# Designing a nanobody against an IclR family regulator

The target is an IclR family transcriptional regulator from Gammaproteobacteria: MIDTTITIPKDQKQGISSLELGLKILEHIAEYGKPITLKALAELSEMSPSRLHKYLVSLVKLGYISQQSDSKYTLATSSLKIGISALRLIDPIQSAFLCAEKLHREYDRTITVAIWNGNYPLVIKWLDSSRSLNVNIRLGSQLSPFTSASGRIFLAFLPDQRRQEIVDEFFANPPALPRHMGQPLNKSEFMKLLEEIREEKVCRFMQDYLPDINVVSAPIFDVDNNISSIINLLGQTSDTPVEKGSIYEQAVLHACQTATQQLRGYS

The starting nanobody, numbered sequentially along its chain, is: QVQLQESGGGLVQAGGSLRLSCVASGRIDDEVEMVWFRQAPGKERKFVAAILSERTNYAESVKGRFTISRDNAKNTVHLQMNSLKPEDTAVYYCHSSRAGLAEGYWGKGTQVTVSS

Folding the sequences together gives this model.
Amino acid sequence: MIDTTITIPKDQKQGISSLELGLKILEHIAEYGKPITLKALAELSEMSPSRLHKYLVSLVKLGYISQQSDSKYTLATSSLKIGISALRLIDPIQSAFLCAEKLHREYDRTITVAIWNGNYPLVIKWLDSSRSLNVNIRLGSQLSPFTSASGRIFLAFLPDQRRQEIVDEFFANPPALPRHMGQPLNKSEFMKLLEEIREEKVCRFMQDYLPDINVVSAPIFDVDNNISSIINLLGQTSDTPVEKGSIYEQAVLHACQTATQQLRGYS
Amino acid sequence: QVQLQESGGGLVQAGGSLRLSCVASGRIDDEVEMVWFRQAPGKERKFVAAILSERTNYAESVKGRFTISRDNAKNTVHLQMNSLKPEDTAVYYCHSSRAGLAEGYWGKGTQVTVSS
């Protein structure tokens, strides 16, 4: 009788140390975030500059890095090709879309997905309810960072410096007034509202968008805890409660948590 | 692209009234927020009044004296200004945007001067 069930005990998997070191050097260059000197890279890699240089010669030869005119190293075309190929296999937007589609099927409310497109939320998915809302948001809409729930979520989770730039520019010559509970907010009040959104990881519009429309929005985070996208749920105030603890708030929070777990490799 | 044109400004004595109009080249409906702002010489632009659907908002300095209204059939928003004070002297601008959307449009302004 042939024994086909033997599990190989953990033995030492053989690798190629020079390959492992070369890839770690490439990772240090990537993580540094700007062109790096041989000296700085030798310190990060914990090896002599002469030994490090031999690895860099190979990485340049294969096009994973390039040496600039100031002798610093940065990522190059082969690294870009690998990264693009990896992105095609791991699609954070597809995870958001799947969770948004499930949310839409379960609750029959208008569901949208938005991403940050430089200065604005951009709607990249639109799933209408069986009873269409009378609103002018659709696929491709650019939303206000200040008067949309998506916008406030993005502002709350952008890096502090970027958030401050956007908020300061807006309030220097405001083209519109953001509202909370129907009342216009000044800059200080708006920043306090963003702090509450950061703590709760949800934004609720109860008549703050249109008088008869409720909105609940929550963020999806990537593996680095950066905001990746936002799921929005919209409905009429008469049949779509979104206050804390409501069914629709919990549904959106659950959908976003599920999408976040998928991006982080959980199932 | 929406163009906005304000009118109805002018010189008025304190205690008088003016009616400003803002005519839009694009459709105004219940999803469009129309806002009046004003800018006194050397000062920052300040909120005056807003209308979105049936909701109106007013700055405290004008509450009870100014009334914002809209005529969607004519794509026009009005600002009725009563009991005018010298402090109301400014260029008045209208602004139009669809609720929740980033895109918005400014008018060129109309001068209001209130003499004491």
């Amino acid at each position: 009788m042939i024994d086909t069930t033997i599990t190989i005990p953990k033995d030492q998997k053989q690798g190629i140390s020079s390959l492992e070191l070369g890839l770690k050097i490439l990772e240090h260059i990537a993580e540094y975030g700007k062109p790096i000197t041989l000296k700085a890279l030798a310190e990060l890699s914990e090896m002599s500059p002469s030994r490090l240089h031999k690895y860099l010669v190979s990485l340049v030869k294969l096009g994973y890095i390039s040496q600039q005119s100031d002798s610093k190293y940065t990522l190059a075309t082969s690294s870009l090709k690998i990264g693009i190929s990896a992105l095609r296999l791991i699609d954070p937007i597809q995870s958001a879309f799947l969770c948004a589609e499930k949310l839409h099927r379960e609750y029959d409310r208008t569901i949208t997905v938005a991403i940050w497109n430089g200065n604005y939320p951009l709607v990249i998915k639109w799933l209408d309810s069986s009873r269409s809302l009378n609103v002018n948001i659709r696929l491709g809409s650019q939303l206000s960072p200040f008067t949309s729930a998506s916008g406030r979520i993005f502002l709350a989770f952008l890096p502090d410096q970027r958030r401050q730039e956007i908020v300061d520019e807006f309030f220097a010559n405001p083209p519109a007034l953001p509202r909370h509970m129907g009342q216009p907010l000044n800059k200080s009040e708006f920043m306090k509202l963003l702090e509450e959104i950061r703590e709760e990881k949800v934004c609720r519009f109860m008549q703050d968008y249109l008088p008869d429309i409720n909105v609940v929005s929550a963020p999806i985070f990537d593996v680095d805890n950066n905001i990746s996208s936002i799921i929005n749920l919209l409905g009429q105030t008469s049949d779509t409660p979104v206050e804390k603890g409501s069914i629709y708030e919990q549904a959106v929070l659950h959908a976003c948590q599920t999408a976040t777990q998928q991006l982080r490799g959980y199932s | 692209q929406v163009q906005l044109q304000e009118s109805g400004g002018g010189l008025v004595q304190a205690g008088g009234s003016l009616r400003l109009s803002c005519v839009a080249s694009g459709r105004i409906d219940d999803e469009v927020e129309m806002v009046w702002f004003r800018q006194a010489p050397g000062k920052e632009r300040k909120f005056v009044a807003a209308i979105l659907s049936e909701r109106t908002n007013y700055a405290e300095s004008v509450k009870g004296r100014f009334t914002i209204s809209r005529d969607n059939a004519k794509n026009t928003v009005h600002l009725q200004m009563n009991s005018l004070k010298p402090e109301d002297t400014a260029v008045y601008y209208c602004h139009s945007s669809r609720a929740g959307l980033a895109e918005g449009y400014w008018g060129k302004g109309t001068q209001v001067t209130v003499s004491s």

All structures here are computed, so every effect on binding is a prediction, not a measurement.

## Design 1: V35->F

Problem: What does V35->F in the nanobody's CDR1 do to the starting design, our initial baseline?

Solution: Predicted affinity decreases. V35 has no stable target contact, and the larger ring only grazes target L177 and R179. Meanwhile, binder N57 loses its packing against target P184, and binder A102 against Q142. These losses may outweigh the ring's contribution, and the baseline stands.

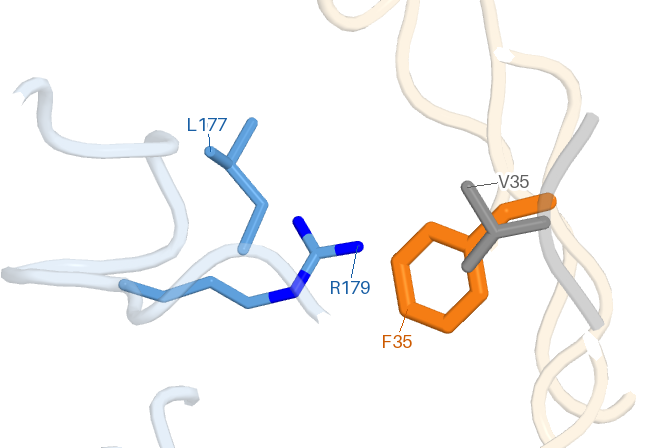
V35->F near target L177 and R179, with the old side chain gray, the new one orange and target residues blue. These views use one predicted model apiece and draw its polar contacts as dashes; the discussion ignores those that don't recur across predictions.

## Design 2: R98->S and A99->I

Problem: How does CDR3 respond to R98->S with A99->I?

Solution: The pair decreases predicted affinity and is dropped. S98 hydrogen-bonds to target N136, where arginine packed, and I99 adds target T147 to alanine's partners, Y209 and L210. Binder G100 and L101 also gain contacts. However, binder E31 loses its packing on target V135 and its hydrogen bond to N136, and binder S53 leaves P211. Local gains seem to cost the other loops.

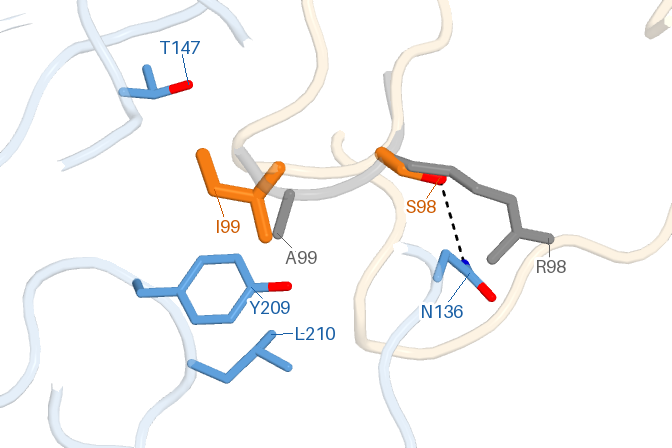
R98->S and A99->I beside target N136, T147, Y209 and L210.

## Design 3: A99->T and L101->Q

Problem: What happens with the polar CDR3 substitutions A99->T and L101->Q?

Solution: Predicted affinity decreases sharply, and no reliable binding pose emerges. In the baseline, which stays, A99 rests against target Y209 and L210, while L101 brushes N136, I137 and S141 through S144. Burying polar groups here may be costly, but neither substitution is tested alone.

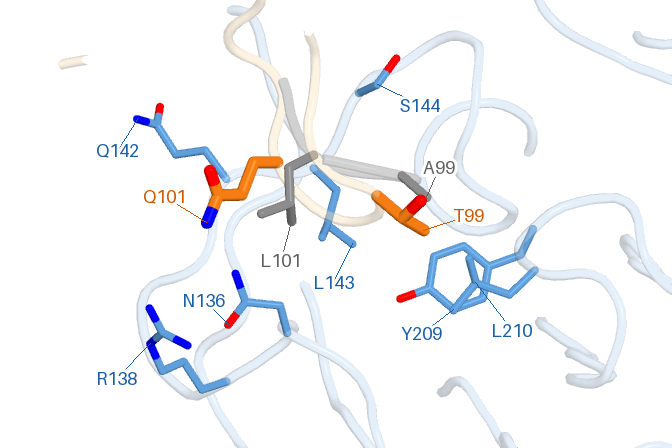
A99->T and L101->Q overlaid on the baseline pose, near target N136, L143, Y209 and L210.

## Design 4: T56->I and A102->V

Problem: What comes of T56->I in CDR2 with A102->V in CDR3?

Solution: Predicted affinity increases, making this the new baseline. Position 56 has no lasting target contact either way. V102 keeps alanine's packing against target Y120 and Q142 and its backbone hydrogen bond to Q142, perhaps filling the space better. Binder R55 also gains packing against target R179 and a hydrogen bond to the Y209 backbone. The credit belongs to the pair.

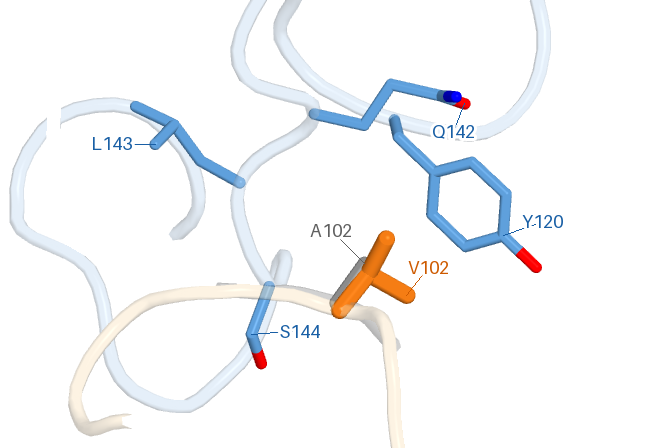
A102->V beside target Y120, Q142, L143 and S144.

## Design 5: S53->D, N57->D and G100->L

Problem: How do S53->D and N57->D in CDR2 fare with G100->L in CDR3?

Solution: A large decrease in predicted affinity follows, with no dependable pose, so the baseline remains. There, S53 touches target P211, N57 hydrogen-bonds to R179 and packs against L177 and P184, and G100 pairs its backbone with that of S144. The added charges or leucine's bulk could be responsible.

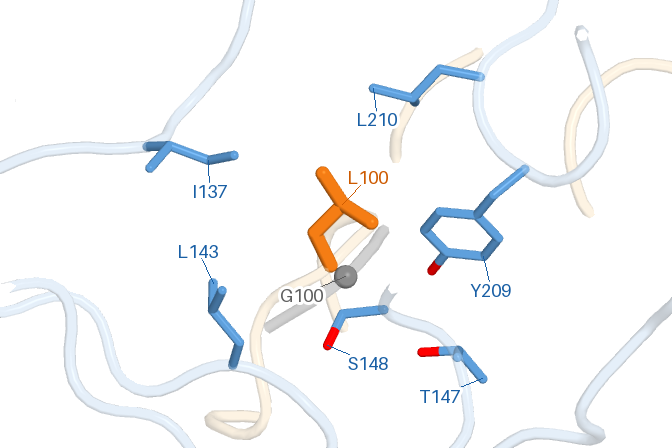
G100->L among target I137, L143, T147, S148, Y209 and L210.

## Design 6: G100->H

Problem: What does G100->H do alone?

Solution: It decreases predicted affinity steeply and is discarded. The model cannot place the nanobody with confidence. Having no side chain, glycine probably lets CDR3 come close enough to hydrogen-bond with the target S144 backbone. Crowding would explain this result and fits the leucine design too.

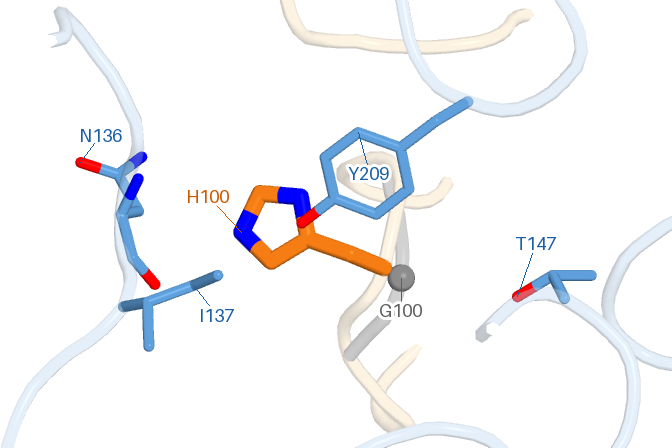
G100->H near target N136, I137, T147 and Y209.

## Design 7: E31->H

Problem: How does E31->H in CDR1 affect the baseline?

Solution: Predicted affinity increases, and H31 joins the baseline. Glutamate packs against target V135 and L210 and hydrogen-bonds to the N136 backbone. Histidine bonds to the N134 backbone instead, and packs against N134, V135, N136 and L210. A flat ring that can also hydrogen-bond appears to suit this mixed polar and nonpolar patch.

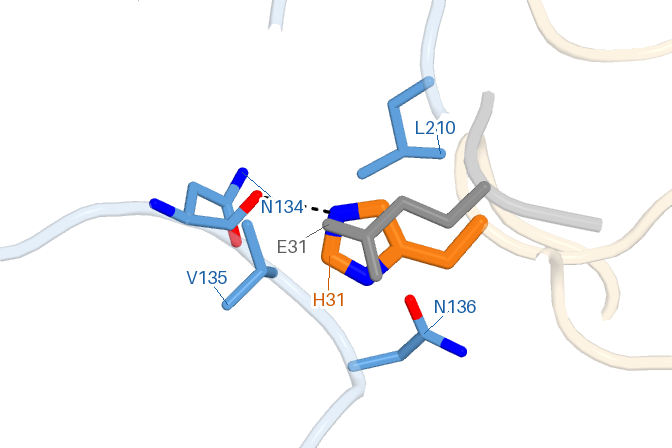
E31->H beside target N134, V135, N136 and L210.

## Design 8: H31->F, E33->R and R55->T

Problem: What follows from H31->F and E33->R in CDR1, plus R55->T in CDR2?

Solution: Predicted affinity decreases greatly, no credible pose remains, and all three are set aside. Phenylalanine cannot make H31's hydrogen bond. E33->R replaces the salt-bridge partner of target R179 with a like charge. Threonine likely lacks R55's reach to the target Q207 and Y209 backbones. Any of these could matter.

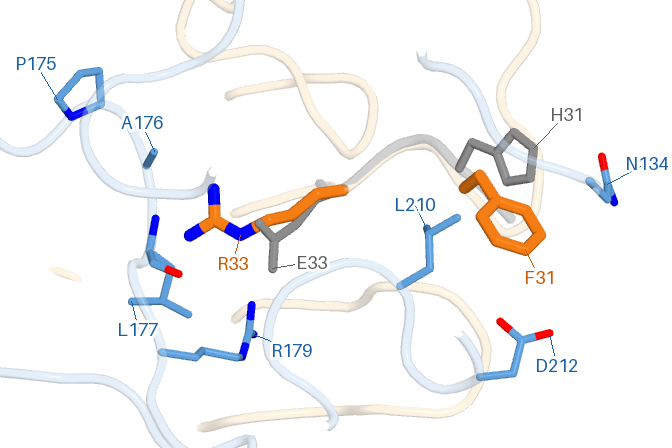
H31->F and E33->R overlaid on the baseline pose, near target N134, L177, R179 and L210.

## Design 9: V35->F, E54->G and N57->S

Problem: What does V35->F do alongside E54->G and N57->S in CDR2?

Solution: Together they increase predicted affinity and become the baseline. F35 now packs against target A176 and L177. S57 keeps asparagine's hydrogen bond to R179 but not its contact with P184, and position 54 has no stable contact before or after. Binder L52 gains target P211 and binder L101 gains L143, while binder R98 leaves N136.

V35->F alone decreased predicted affinity in design 1, so context seems to matter. The smaller serine may make room for the ring, although the baseline has also changed since then.

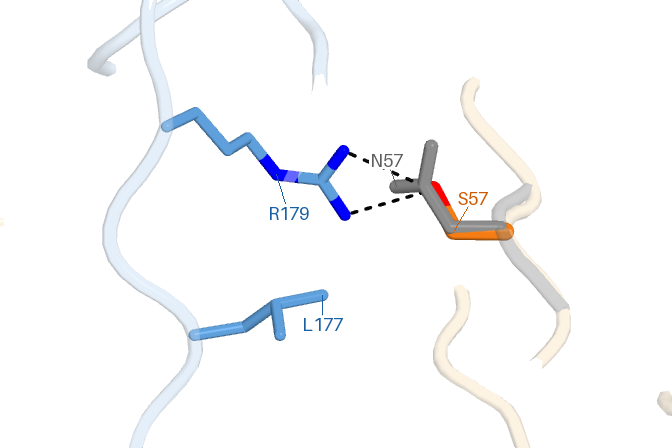
N57->S near target L177 and R179, with the earlier binder overlaid on the new pose.

## Design 10: F35->M, A50->Y and Y105->D

Problem: How do F35->M in CDR1, A50->Y in CDR2 and Y105->D in CDR3 combine?

Solution: The decrease in predicted affinity is large and the pose becomes uncertain, so the baseline holds. Methionine replaces the ring lying against target A176 and L177. Tyrosine may crowd target R179, which A50 only skims. Y105 has no stable target contact, so any effect there may be indirect.

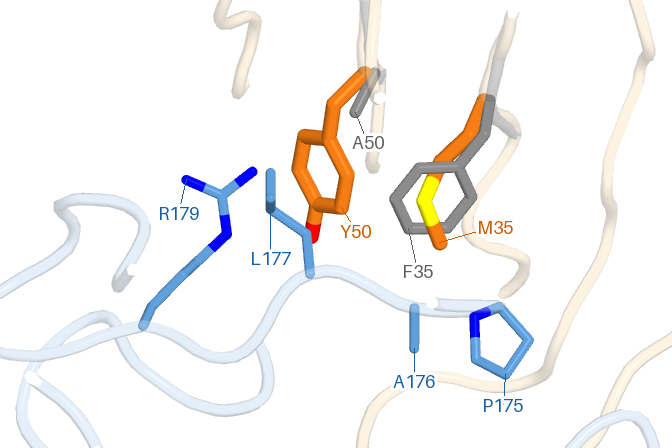
F35->M and A50->Y overlaid on the baseline pose, near target P175, A176, L177 and R179.

## Design 11: L52->H

Problem: What is the effect of L52->H in CDR2?

Solution: Predicted affinity decreases markedly, and leucine stays. L52 packs against target L210 and P211, whereas histidine makes only glancing contact with them and Y209. Binder R55 also loses its Y209 hydrogen bond and P211 packing, and binder L101 loses L143. This nonpolar patch seems to prefer a nonpolar partner.

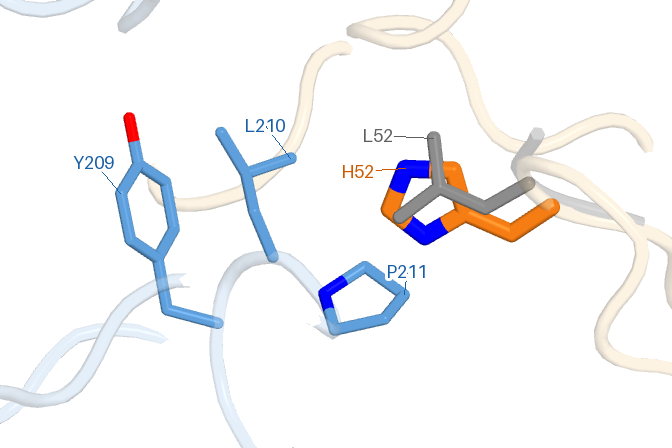
L52->H beside target Y209, L210 and P211.

## Design 12: H31->I and L101->W

Problem: What happens with H31->I in CDR1 and L101->W in CDR3?

Solution: The pair strongly decreases predicted affinity, yields no trustworthy pose and is not kept. Isoleucine cannot reproduce histidine's hydrogen bonding to target N134, and tryptophan may be too large where leucine meets target L143. Their effects cannot be separated.

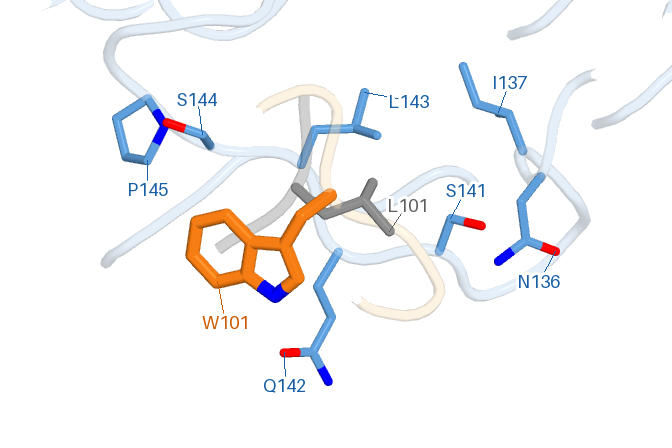
L101->W near target N136, I137, Q142, L143 and S144.

## Design 13: L52->D, G54->R and V102->Y

Problem: How do L52->D and G54->R in CDR2 fare with V102->Y in CDR3?

Solution: Predicted affinity decreases substantially, leaving the baseline unchanged. R54 reaches target P211, and Y102 adds L143 and P145 to valine's contacts. But D52 gives up leucine's packing against L210 and P211, and binder L101 loses L143. As in design 11, a polar residue at 52 is a plausible cause, though it is not isolated here.

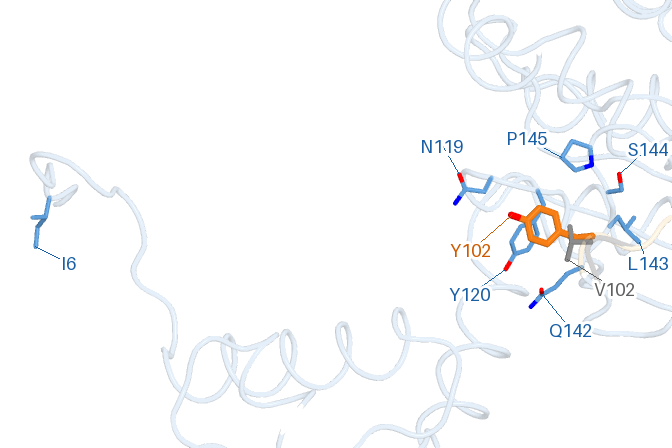
V102->Y among target Y120, Q142, L143 and P145.

## Design 14: R55->H and G100->P

Problem: What do R55->H in CDR2 and G100->P in CDR3 do together?

Solution: Predicted affinity decreases heavily, with no convincing pose, and both are dropped. Histidine may be too short for R55's hydrogen bonds to the target Q207 and Y209 backbones. Proline restricts the loop and lacks a backbone NH, which could disrupt pairing with target S144.

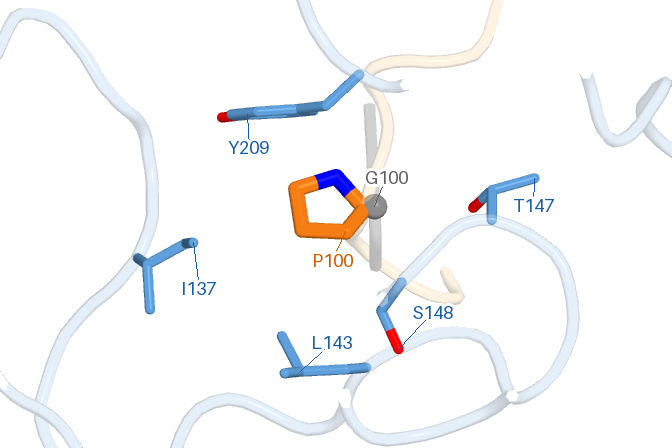
G100->P near target I137, L143, T147, S148 and Y209.

## What this target wants from a binder

Design 9 is the best overall, with a confidently modeled interface and a large increase in predicted affinity over the start. It carries E31->H, V35->F, E54->G, T56->I, N57->S and A102->V.

Its sequence is: QVQLQESGGGLVQAGGSLRLSCVASGRIDDHVEMFWFRQAPGKERKFVAAILSGRISYAESVKGRFTISRDNAKNTVHLQMNSLKPEDTAVYYCHSSRAGLVEGYWGKGTQVTVSS

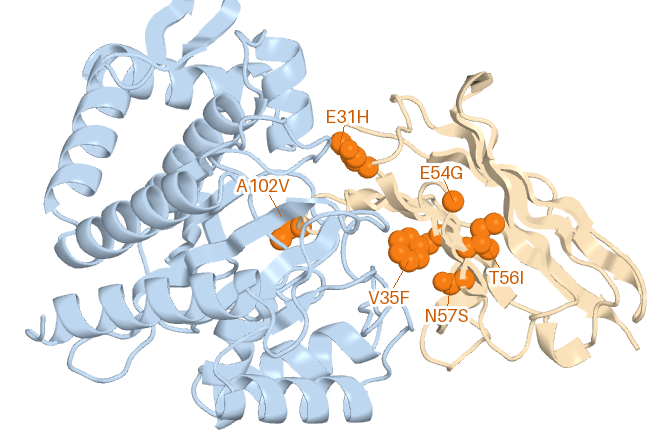
The final complex, with the target pale blue, the binder pale orange and the substituted side chains as orange spheres.

The predictions favor nonpolar side chains against the target's nonpolar patches: binder L52 on target L210 and P211, A99 on Y209 and L210, L101 on L143, and V102 on Y120 and Q142. Binder F35 fits against target A176 and L177 in the final context. Binder F37, F47, H95 and W106, never varied, contact the neighboring P174, P175 and L177.

The favored polar partners are binder H31 for target N134, acidic E33 and small S57 for R179, and long R55 for the Q207 and Y209 backbones, despite its like charge near R179. Binder G100 and V102 pair their backbones with target S144 and Q142.

The predictions argue most clearly against replacing G100 or making position 52 polar. Evidence against a purely nonpolar residue at 31, a positive charge at 33 or a shorter side chain at 55 comes only from combined substitutions. Extra contacts in one loop are no guarantee of higher predicted affinity when another loop loses its hold.